The target is a FAS1-like dehydratase domain-containing protein from Chloroflexota.

Target sequence: MNIKYAKKELDREYYSGPFLITEKLIAQFKNLNITKNQSSIFDNNVSSAEICNLFMPSLHKPDIKIEFGNLVFFAGQTMDLLSDVSSGDTLTASTKLSNVYSKTGRSGKMVFIEWKIIFKNQKNEYVSKIKESFVRIET

Starting nanobody, numbered sequentially along the chain: EVQLVESGGGVVQPGGSLRLSCVASRIDFSITPMAWYRQTPGNQRDWLATIQSTGTTNYADSVKGRFTVSRDNAKNTVYLQMNSLRPEDTALYYCRDLTDDYWGQGTLVTVSS

Here is the predicted structure of the unmutated complex.
């Protein structure tokens, strides 16, 4: 119920970027996502907001000093796609710790850490909102 | 406390139109991006449309050309104009405050002959 971690980090925003969106980057992203059929197959000037996933490894996440678990796993992601992106756009991401909670299962206690990420463009318009979850377990 | 109240749902025949409204209170609406979602029983909420505080709009492919989102900042209201309605548009419709992730209670739209 009470999990020891750096609680002052809860809801504190950390910024990453700027990330420049180029025609080359859009082309690379479209080649990885061939199942998405857009009317602009030959148009590398516009992409869906899913391209934001390319920047997830580059985001600044603070060490929250959580006092539980010796193993950490990725537990999932949800993504709201709110605007297309265009070549020449510059994206900035804000990242914040939004929740820390526990569950108890047959295998013991699990602690979940949720991050909220918002990508915005140079006009300060919302491009995507992402919830990313990690789980800690003890062995 | 933030409150989002959807209205304008009802029963309509295929090919018909409805205009949904969502009135927001206790938020700085003029700087808040808003979105519409819908949900059928047993399924996750599907994104339909976004309207940014700048007025820029984006639509899901399933509704593009049939639905129009708009806002009236003086009335703290976001609208969804739904035209050429189909039976598969039958759902509970929600508005969402994209800054703080508040949701309304929803308004039911039923499209049946």

Every structure and outcome here reflects how a computational model sees the interface, and none comes from an experiment.

## Variant 1: positions 56 and 101

The nanobody takes two mutations, T to R at position 56 in CDR2 and D to W at position 101 in CDR3. In the starting design, T56 hydrogen bonds to target E125, and D101 forms salt bridges with target K116 and K129.

The variant is predicted to bind far worse, so the starting design remains the current lead. No reliable pose emerges. Trading a carboxylate for a bulky neutral ring beside two lysines is plausibly costly, but either mutation could be responsible.

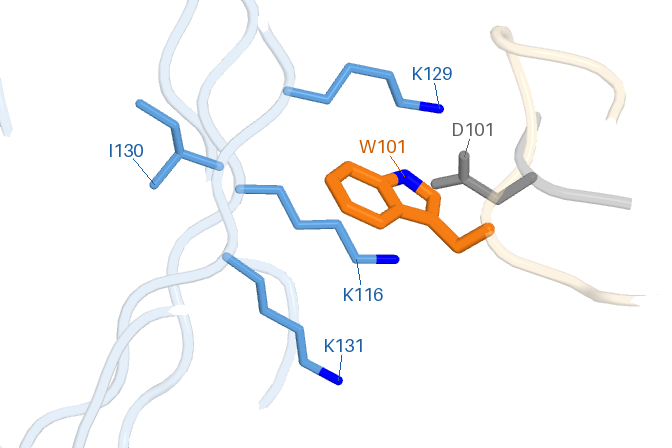
D to W at position 101, with the old side chain in gray, the new one in orange, and target K116, K129, I130 and K131 in blue. Dashes in these pictures mark polar contacts in a single prediction; a bond that most other predictions lack is treated as absent in the text.

## Variant 2: position 101

The only mutation is D to N at position 101. Asparagine is about the size of the aspartate that pairs with target K116 and K129, but carries no charge.

The predicted effect is negative. The nanobody cannot be placed with confidence, so the reason must be inferred: an amide can hydrogen bond to lysine but cannot form a salt bridge.

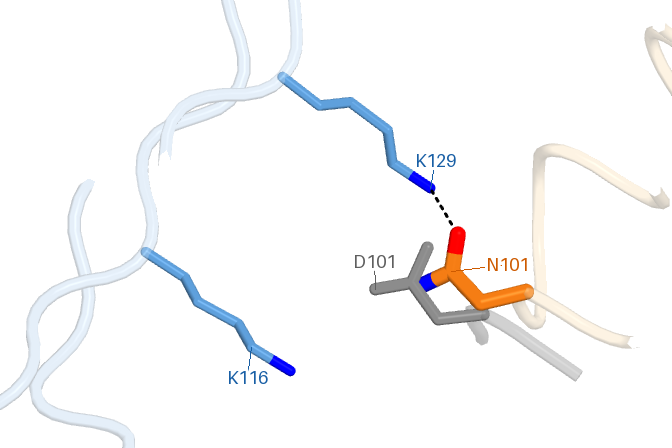
D to N at position 101, with target K116 and K129.

## Variant 3: positions 50 and 54

CDR2 receives T to V at position 50 and T to K at position 54. T50 only grazes target L82, while T54 hydrogen bonds to target E125.

The calculation disfavors the pair and leaves the pose uncertain. Lysine might seem a natural partner for glutamate, but it may be too long to replace a short threonine's hydrogen bond. The valine's share of the effect is unknown.

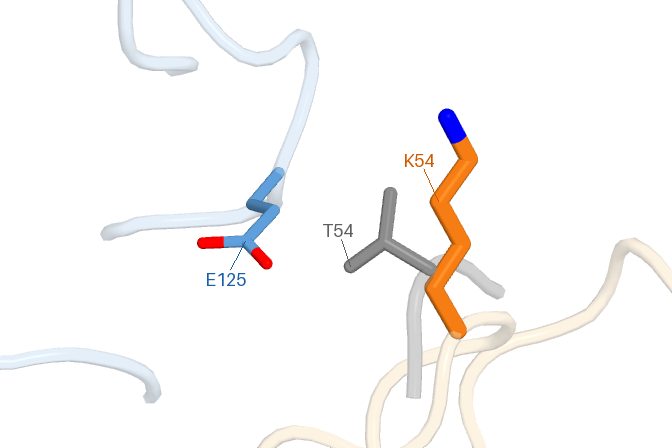
T to K at position 54, with target E125.

## Variant 4: position 101

D to E at position 101 keeps the negative charge facing target K116 and K129 and lengthens the side chain by one methylene.

This variant is predicted to bind worse, with no dependable geometry to inspect. Since asparagine and glutamate both fall short, the position seems to need aspartate's charge and its shorter reach together.

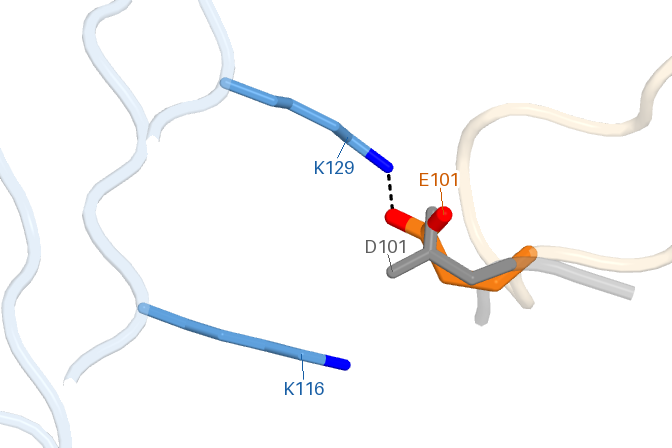
D to E at position 101, with target K116 and K129.

## Variant 5: positions 52 and 98

Q to L at position 52 in CDR2 accompanies L to F at position 98 in CDR3. Q52 rests against target E125 and hydrogen bonds to the backbone of Y126. L98 contacts target L82 and makes a backbone hydrogen bond to K129.

The predicted effect is strongly negative, and no convincing complex forms. Leucine lacks glutamine's hydrogen bonding amide, and phenylalanine may crowd its neighbors. Either problem, or both, could contribute.

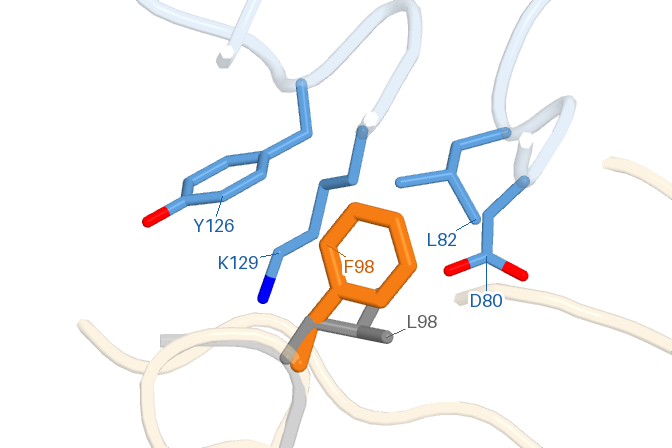
L to F at position 98, laid onto the earlier design's pose, with target D80, L82, Y126 and K129.

## Variant 6: positions 50 and 98

Here T to V at position 50 is paired with L to I at position 98. T50 sits at the edge of target L82, while L98 lies against that leucine and bonds through its backbone to target K129.

The variant is predicted to bind better and becomes the current lead, carrying both mutations forward. V50 still only brushes L82. I98 keeps the leucine's contacts and adds target Y126. Nearby, binder T99 gains backbone hydrogen bonds to target K116 and K129, and D100 takes over the K116 salt bridge from D101. Binder N58 loses its packing against target S83. Isoleucine, which branches closer to the backbone, may seat CDR3 more favorably, although this comparison cannot divide the credit.

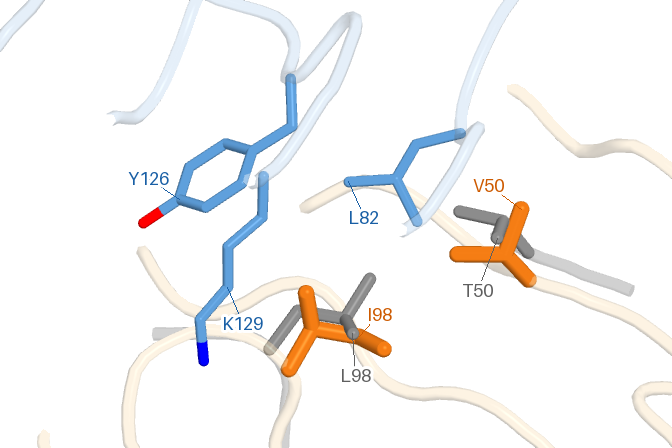
L to I at position 98 and T to V at position 50, with target L82, Y126 and K129.

## Variant 7: positions 54 and 98

The mutations are T to G at position 54 and I to L at position 98. T54 touches and hydrogen bonds to target E125. I98 contacts target L82 and Y126 and has a backbone bond to K129.

The calculation strongly disfavors this combination and offers no trustworthy pose. Glycine removes the hydroxyl available to E125 and may loosen CDR2, while leucine may undo the new arrangement of CDR3.

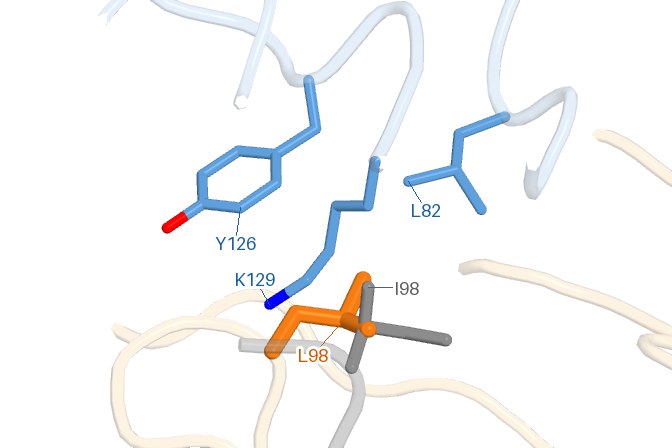
I to L at position 98, with target L82, Y126 and K129.

## Variant 8: position 99

In CDR3, the mutation is T to I at position 99. T99 lies against target Y126 and hydrogen bonds to it, and also makes backbone hydrogen bonds to target K116 and K129.

The predicted effect is positive, and I99 joins the current lead. It keeps the K116 bond and the Y126 packing, gives up the other hydrogen bonds, and reaches target I118. Binder P33 now meets target L82, and I98 exchanges its contact with Y126 for one with target D80. Covering the nonpolar surface of I118 and Y126 is apparently worth more than the lost bonds.

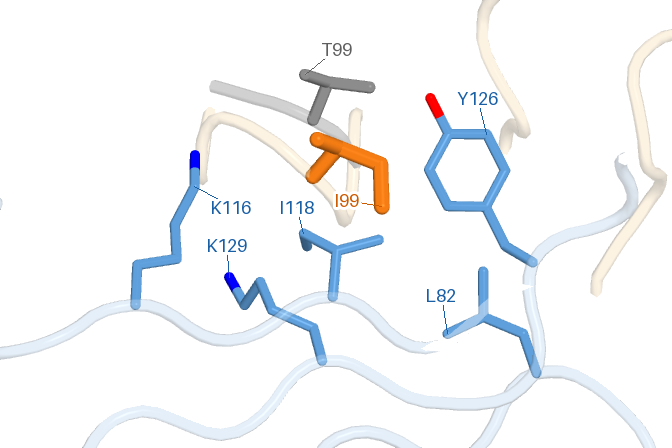
T to I at position 99, with target L82, K116, I118, Y126 and K129.

## Variant 9: positions 52 and 101

This variant combines Q to Y at position 52 with D to Y at position 101. Q52 contacts target E125 and Y126 and bonds to the Y126 backbone. D101 now forms salt bridges with target K129 and K131, close to the like charge of D80.

Predicted binding is far worse, and the pose is unresolved. Any relief of repulsion from D80 is probably outweighed by lost salt bridges, by the difficulty of fitting two rings, or by both.

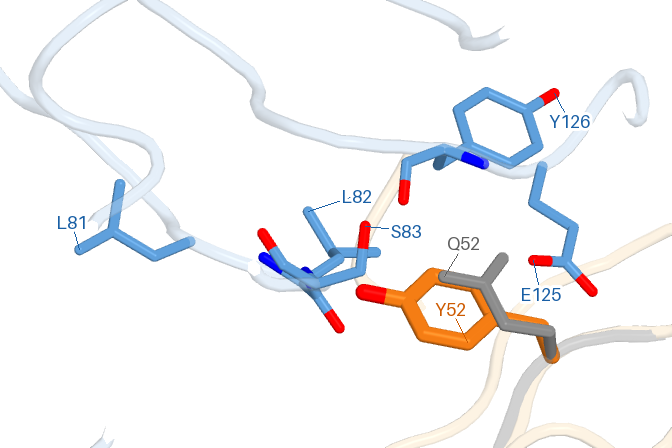
Q to Y at position 52, laid onto the earlier design's pose, with target L81, L82, S83, E125 and Y126.

## Variant 10: position 96

Next comes R to Y at position 96 in CDR3. R96 forms a salt bridge with target D80 while sitting near the positive charge of target K129.

The mutation is strongly disfavored by the calculation. Y96 hardly reaches either residue, and two other interactions disappear: binder P33 with target L82, and the salt bridge from binder D100 to target K116. Arginine's pairing with D80 seems to anchor the interface despite the nearby lysine.

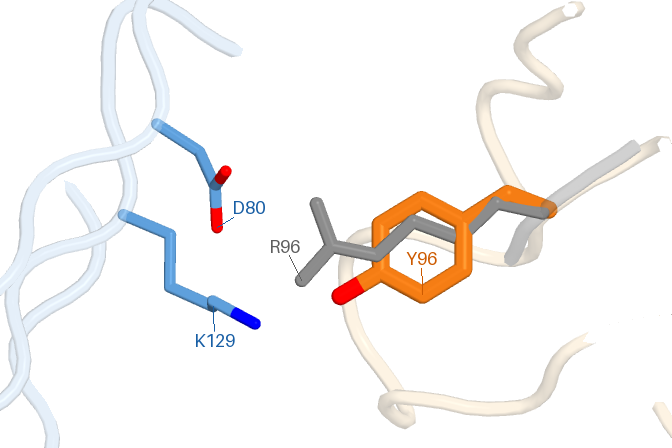
R to Y at position 96, with target D80 and K129.

## Variant 11: position 99

I to P at position 99 replaces a residue that lies against target I118 and Y126 and makes a backbone hydrogen bond to K116.

The variant is predicted to bind much worse. P99 retains the K116 bond and the Y126 contact, and framework Y37 gains a hydrogen bond to target D80, but the I118 contact is gone. Neither threonine nor proline reaches I118, which suggests that this contact matters. Proline's ring may also constrain the loop.

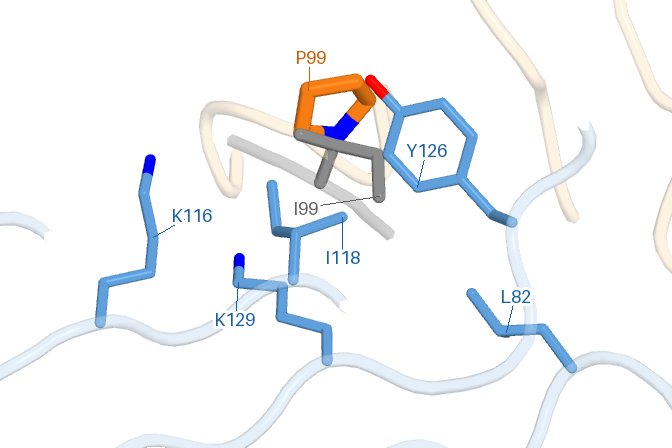
I to P at position 99, with target L82, K116, I118, Y126 and K129.

## Variant 12: position 98

I to L at position 98 is now made alone. In the current lead, I98 contacts target D80 and L82 and bonds through its backbone to K129.

The predicted effect is large and negative. L98 touches L82 and Y126 and keeps the K129 bond, but the pose shifts. Binder I99 loses its hold on target K116 and I118, and P33 leaves L82. New links from binder Y37 to D80 and from D101 to K116 do not compensate. The two residues are isomers, so shape is the likely cause, with isoleucine helping to position its neighbor.

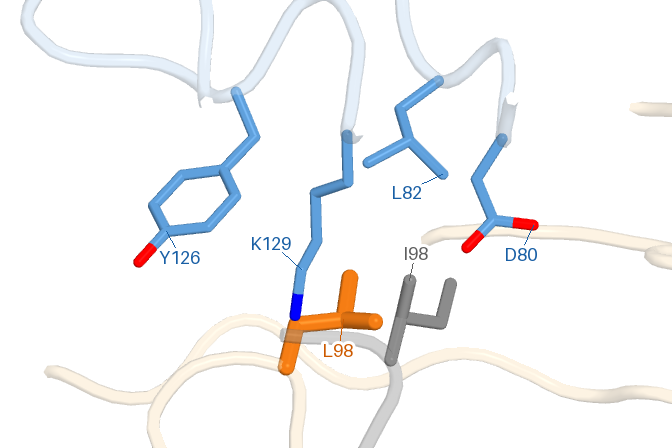
I to L at position 98, with target D80, L82, Y126 and K129.

## Variant 13: positions 56 and 96

T to V at position 56 comes with R to P at position 96. T56 hydrogen bonds to target E125, and R96 pairs with target D80.

The calculation heavily disfavors the pair. V56 scarcely meets E125, and P96 has no stable target contact. Binder P33 and I98 lose their packing against target L82 and D80, respectively, and the salt bridge to target K116 passes from D100 to D101. Each mutation removes a partner for an acidic target residue, so both may contribute.

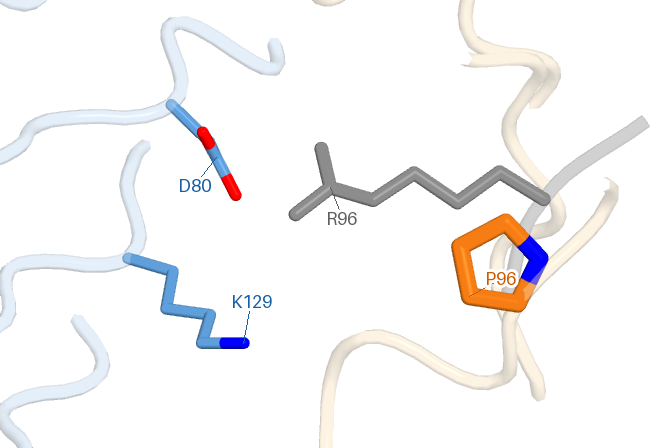
R to P at position 96, with target D80 and K129.

## Variant 14: position 58

The mutation is N to W at position 58 in CDR2, where asparagine makes only glancing contact with target L82 and S83.

This variant is favored by the calculation and becomes the current lead. W58 spreads across target L81, L82, S83 and D84 and hydrogen bonds to D84. Binder Q52 gains a bond to the L82 backbone, and I99 now touches L82 too. The broad indole probably covers surface that asparagine leaves unused, while its NH offers a hydrogen bond donor.

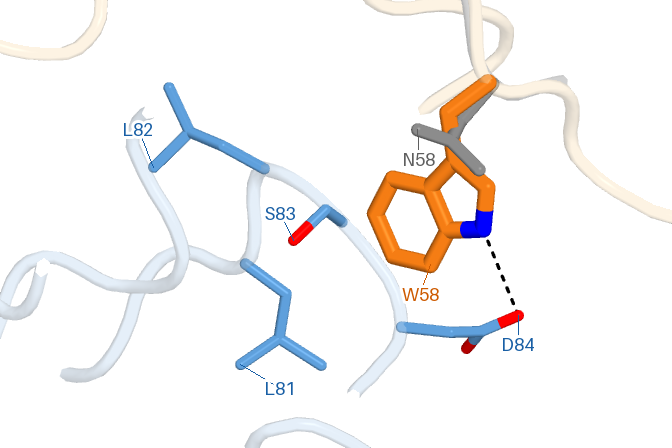
N to W at position 58, with target L81, L82, S83 and D84.

## Variant 15: position 33

In CDR1, P to K at position 33 changes a residue nestled against target L82 and Y126.

The nanobody is predicted to bind far worse, and its placement becomes uncertain. A long, charged side chain is probably a poor match for this largely nonpolar spot, and the loop may also miss proline's rigidity.

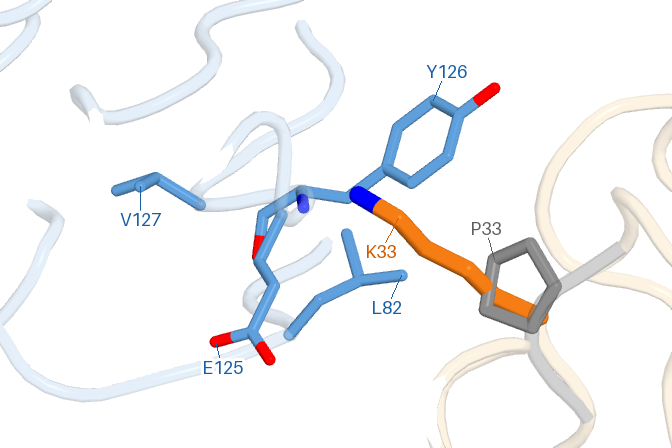
P to K at position 33, laid onto the earlier design's pose, with target L82, E125, Y126 and V127.

## Variant 16: positions 33 and 58

P to I at position 33 is combined with W to R at position 58. P33 touches target L82 and Y126, and W58 covers target L81 through D84.

The predicted effect is strongly negative, although the new contacts look reasonable. I33 keeps proline's partners. R58 contacts L81 and S83, bonds to the L81 backbone and forms a salt bridge with D84, while binder I99 gains a backbone bond to target K129. However, L82 loses its packing with binder positions 50 and 58 and its bond to Q52, which also stops packing against target E125. The added polar interactions may not repay this looser fit, but neither mutation can be blamed alone.

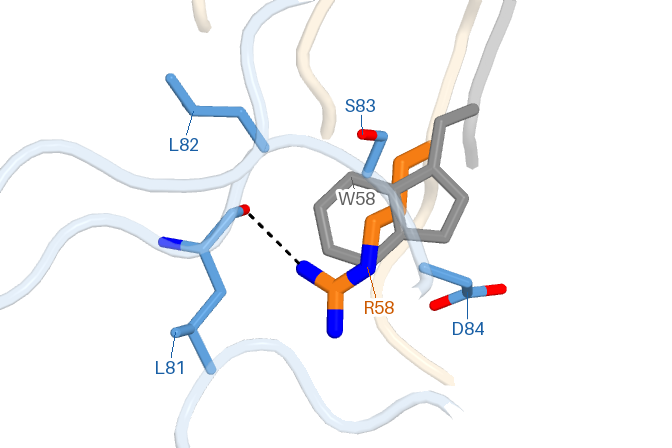
W to R at position 58, with target L81, L82, S83 and D84.

## Variant 17: position 56

T to E at position 56 replaces one of the threonines that hydrogen bond to target E125.

The calculation disfavors it by a wide margin. E56 puts a negative charge beside E125, and packing is lost between binder T54 and E125 and between binder I99 and target L82. Exchanging a hydrogen bond for repulsion is the likely cause.

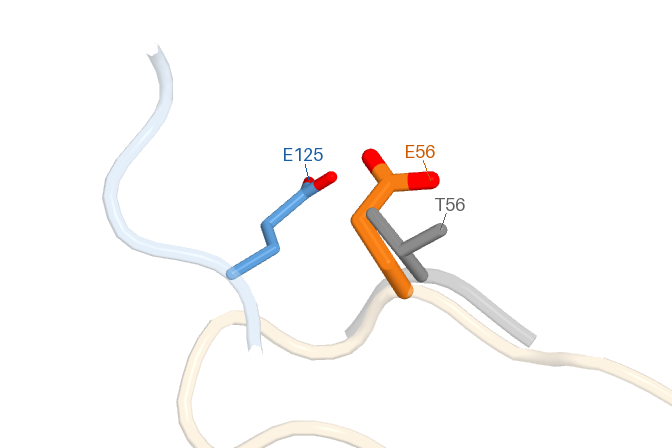
T to E at position 56, with target E125.

## What the target wants from a binder

The best design is variant 14, which is predicted to bind far better than the start and has a confidently modelled interface. It carries T to V at position 50, N to W at position 58, L to I at position 98 and T to I at position 99.

Final sequence: EVQLVESGGGVVQPGGSLRLSCVASRIDFSITPMAWYRQTPGNQRDWLAVIQSTGTTWYADSVKGRFTVSRDNAKNTVYLQMNSLRPEDTALYYCRDIIDDYWGQGTLVTVSS

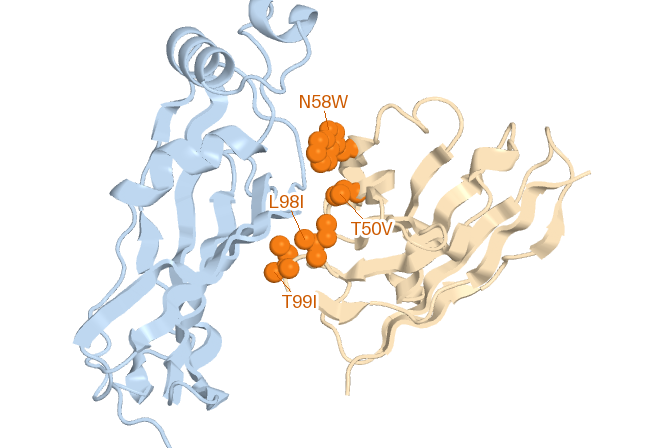
The final complex, with the target in pale blue, the binder in pale orange, and side chains that differ from the start as orange spheres.

The predictions favor closely fitted nonpolar side chains over target L82, I118 and Y126. Single mutations support isoleucine at binder positions 98 and 99, and tryptophan at 58 along target L81 through D84. Compact P33 and V50 complete the packing, although the valine is never tested alone.

Around this patch, the predictions favor specific polar partners. Binder Q52 bonds to the target backbone, T54 and T56 offer short hydroxyl side chains to target E125, R96 pairs with target D80, and D100 and D101 meet target K116, K129 and K131.

The calculation disfavors an acid at binder position 56, lysine at 33, leucine at 98, proline at 99, and every tested replacement of R96 or D101. Even substitutions that preserve charge or hydrophobicity can lower predicted binding here, so side chain length and branching need as much attention as chemical class.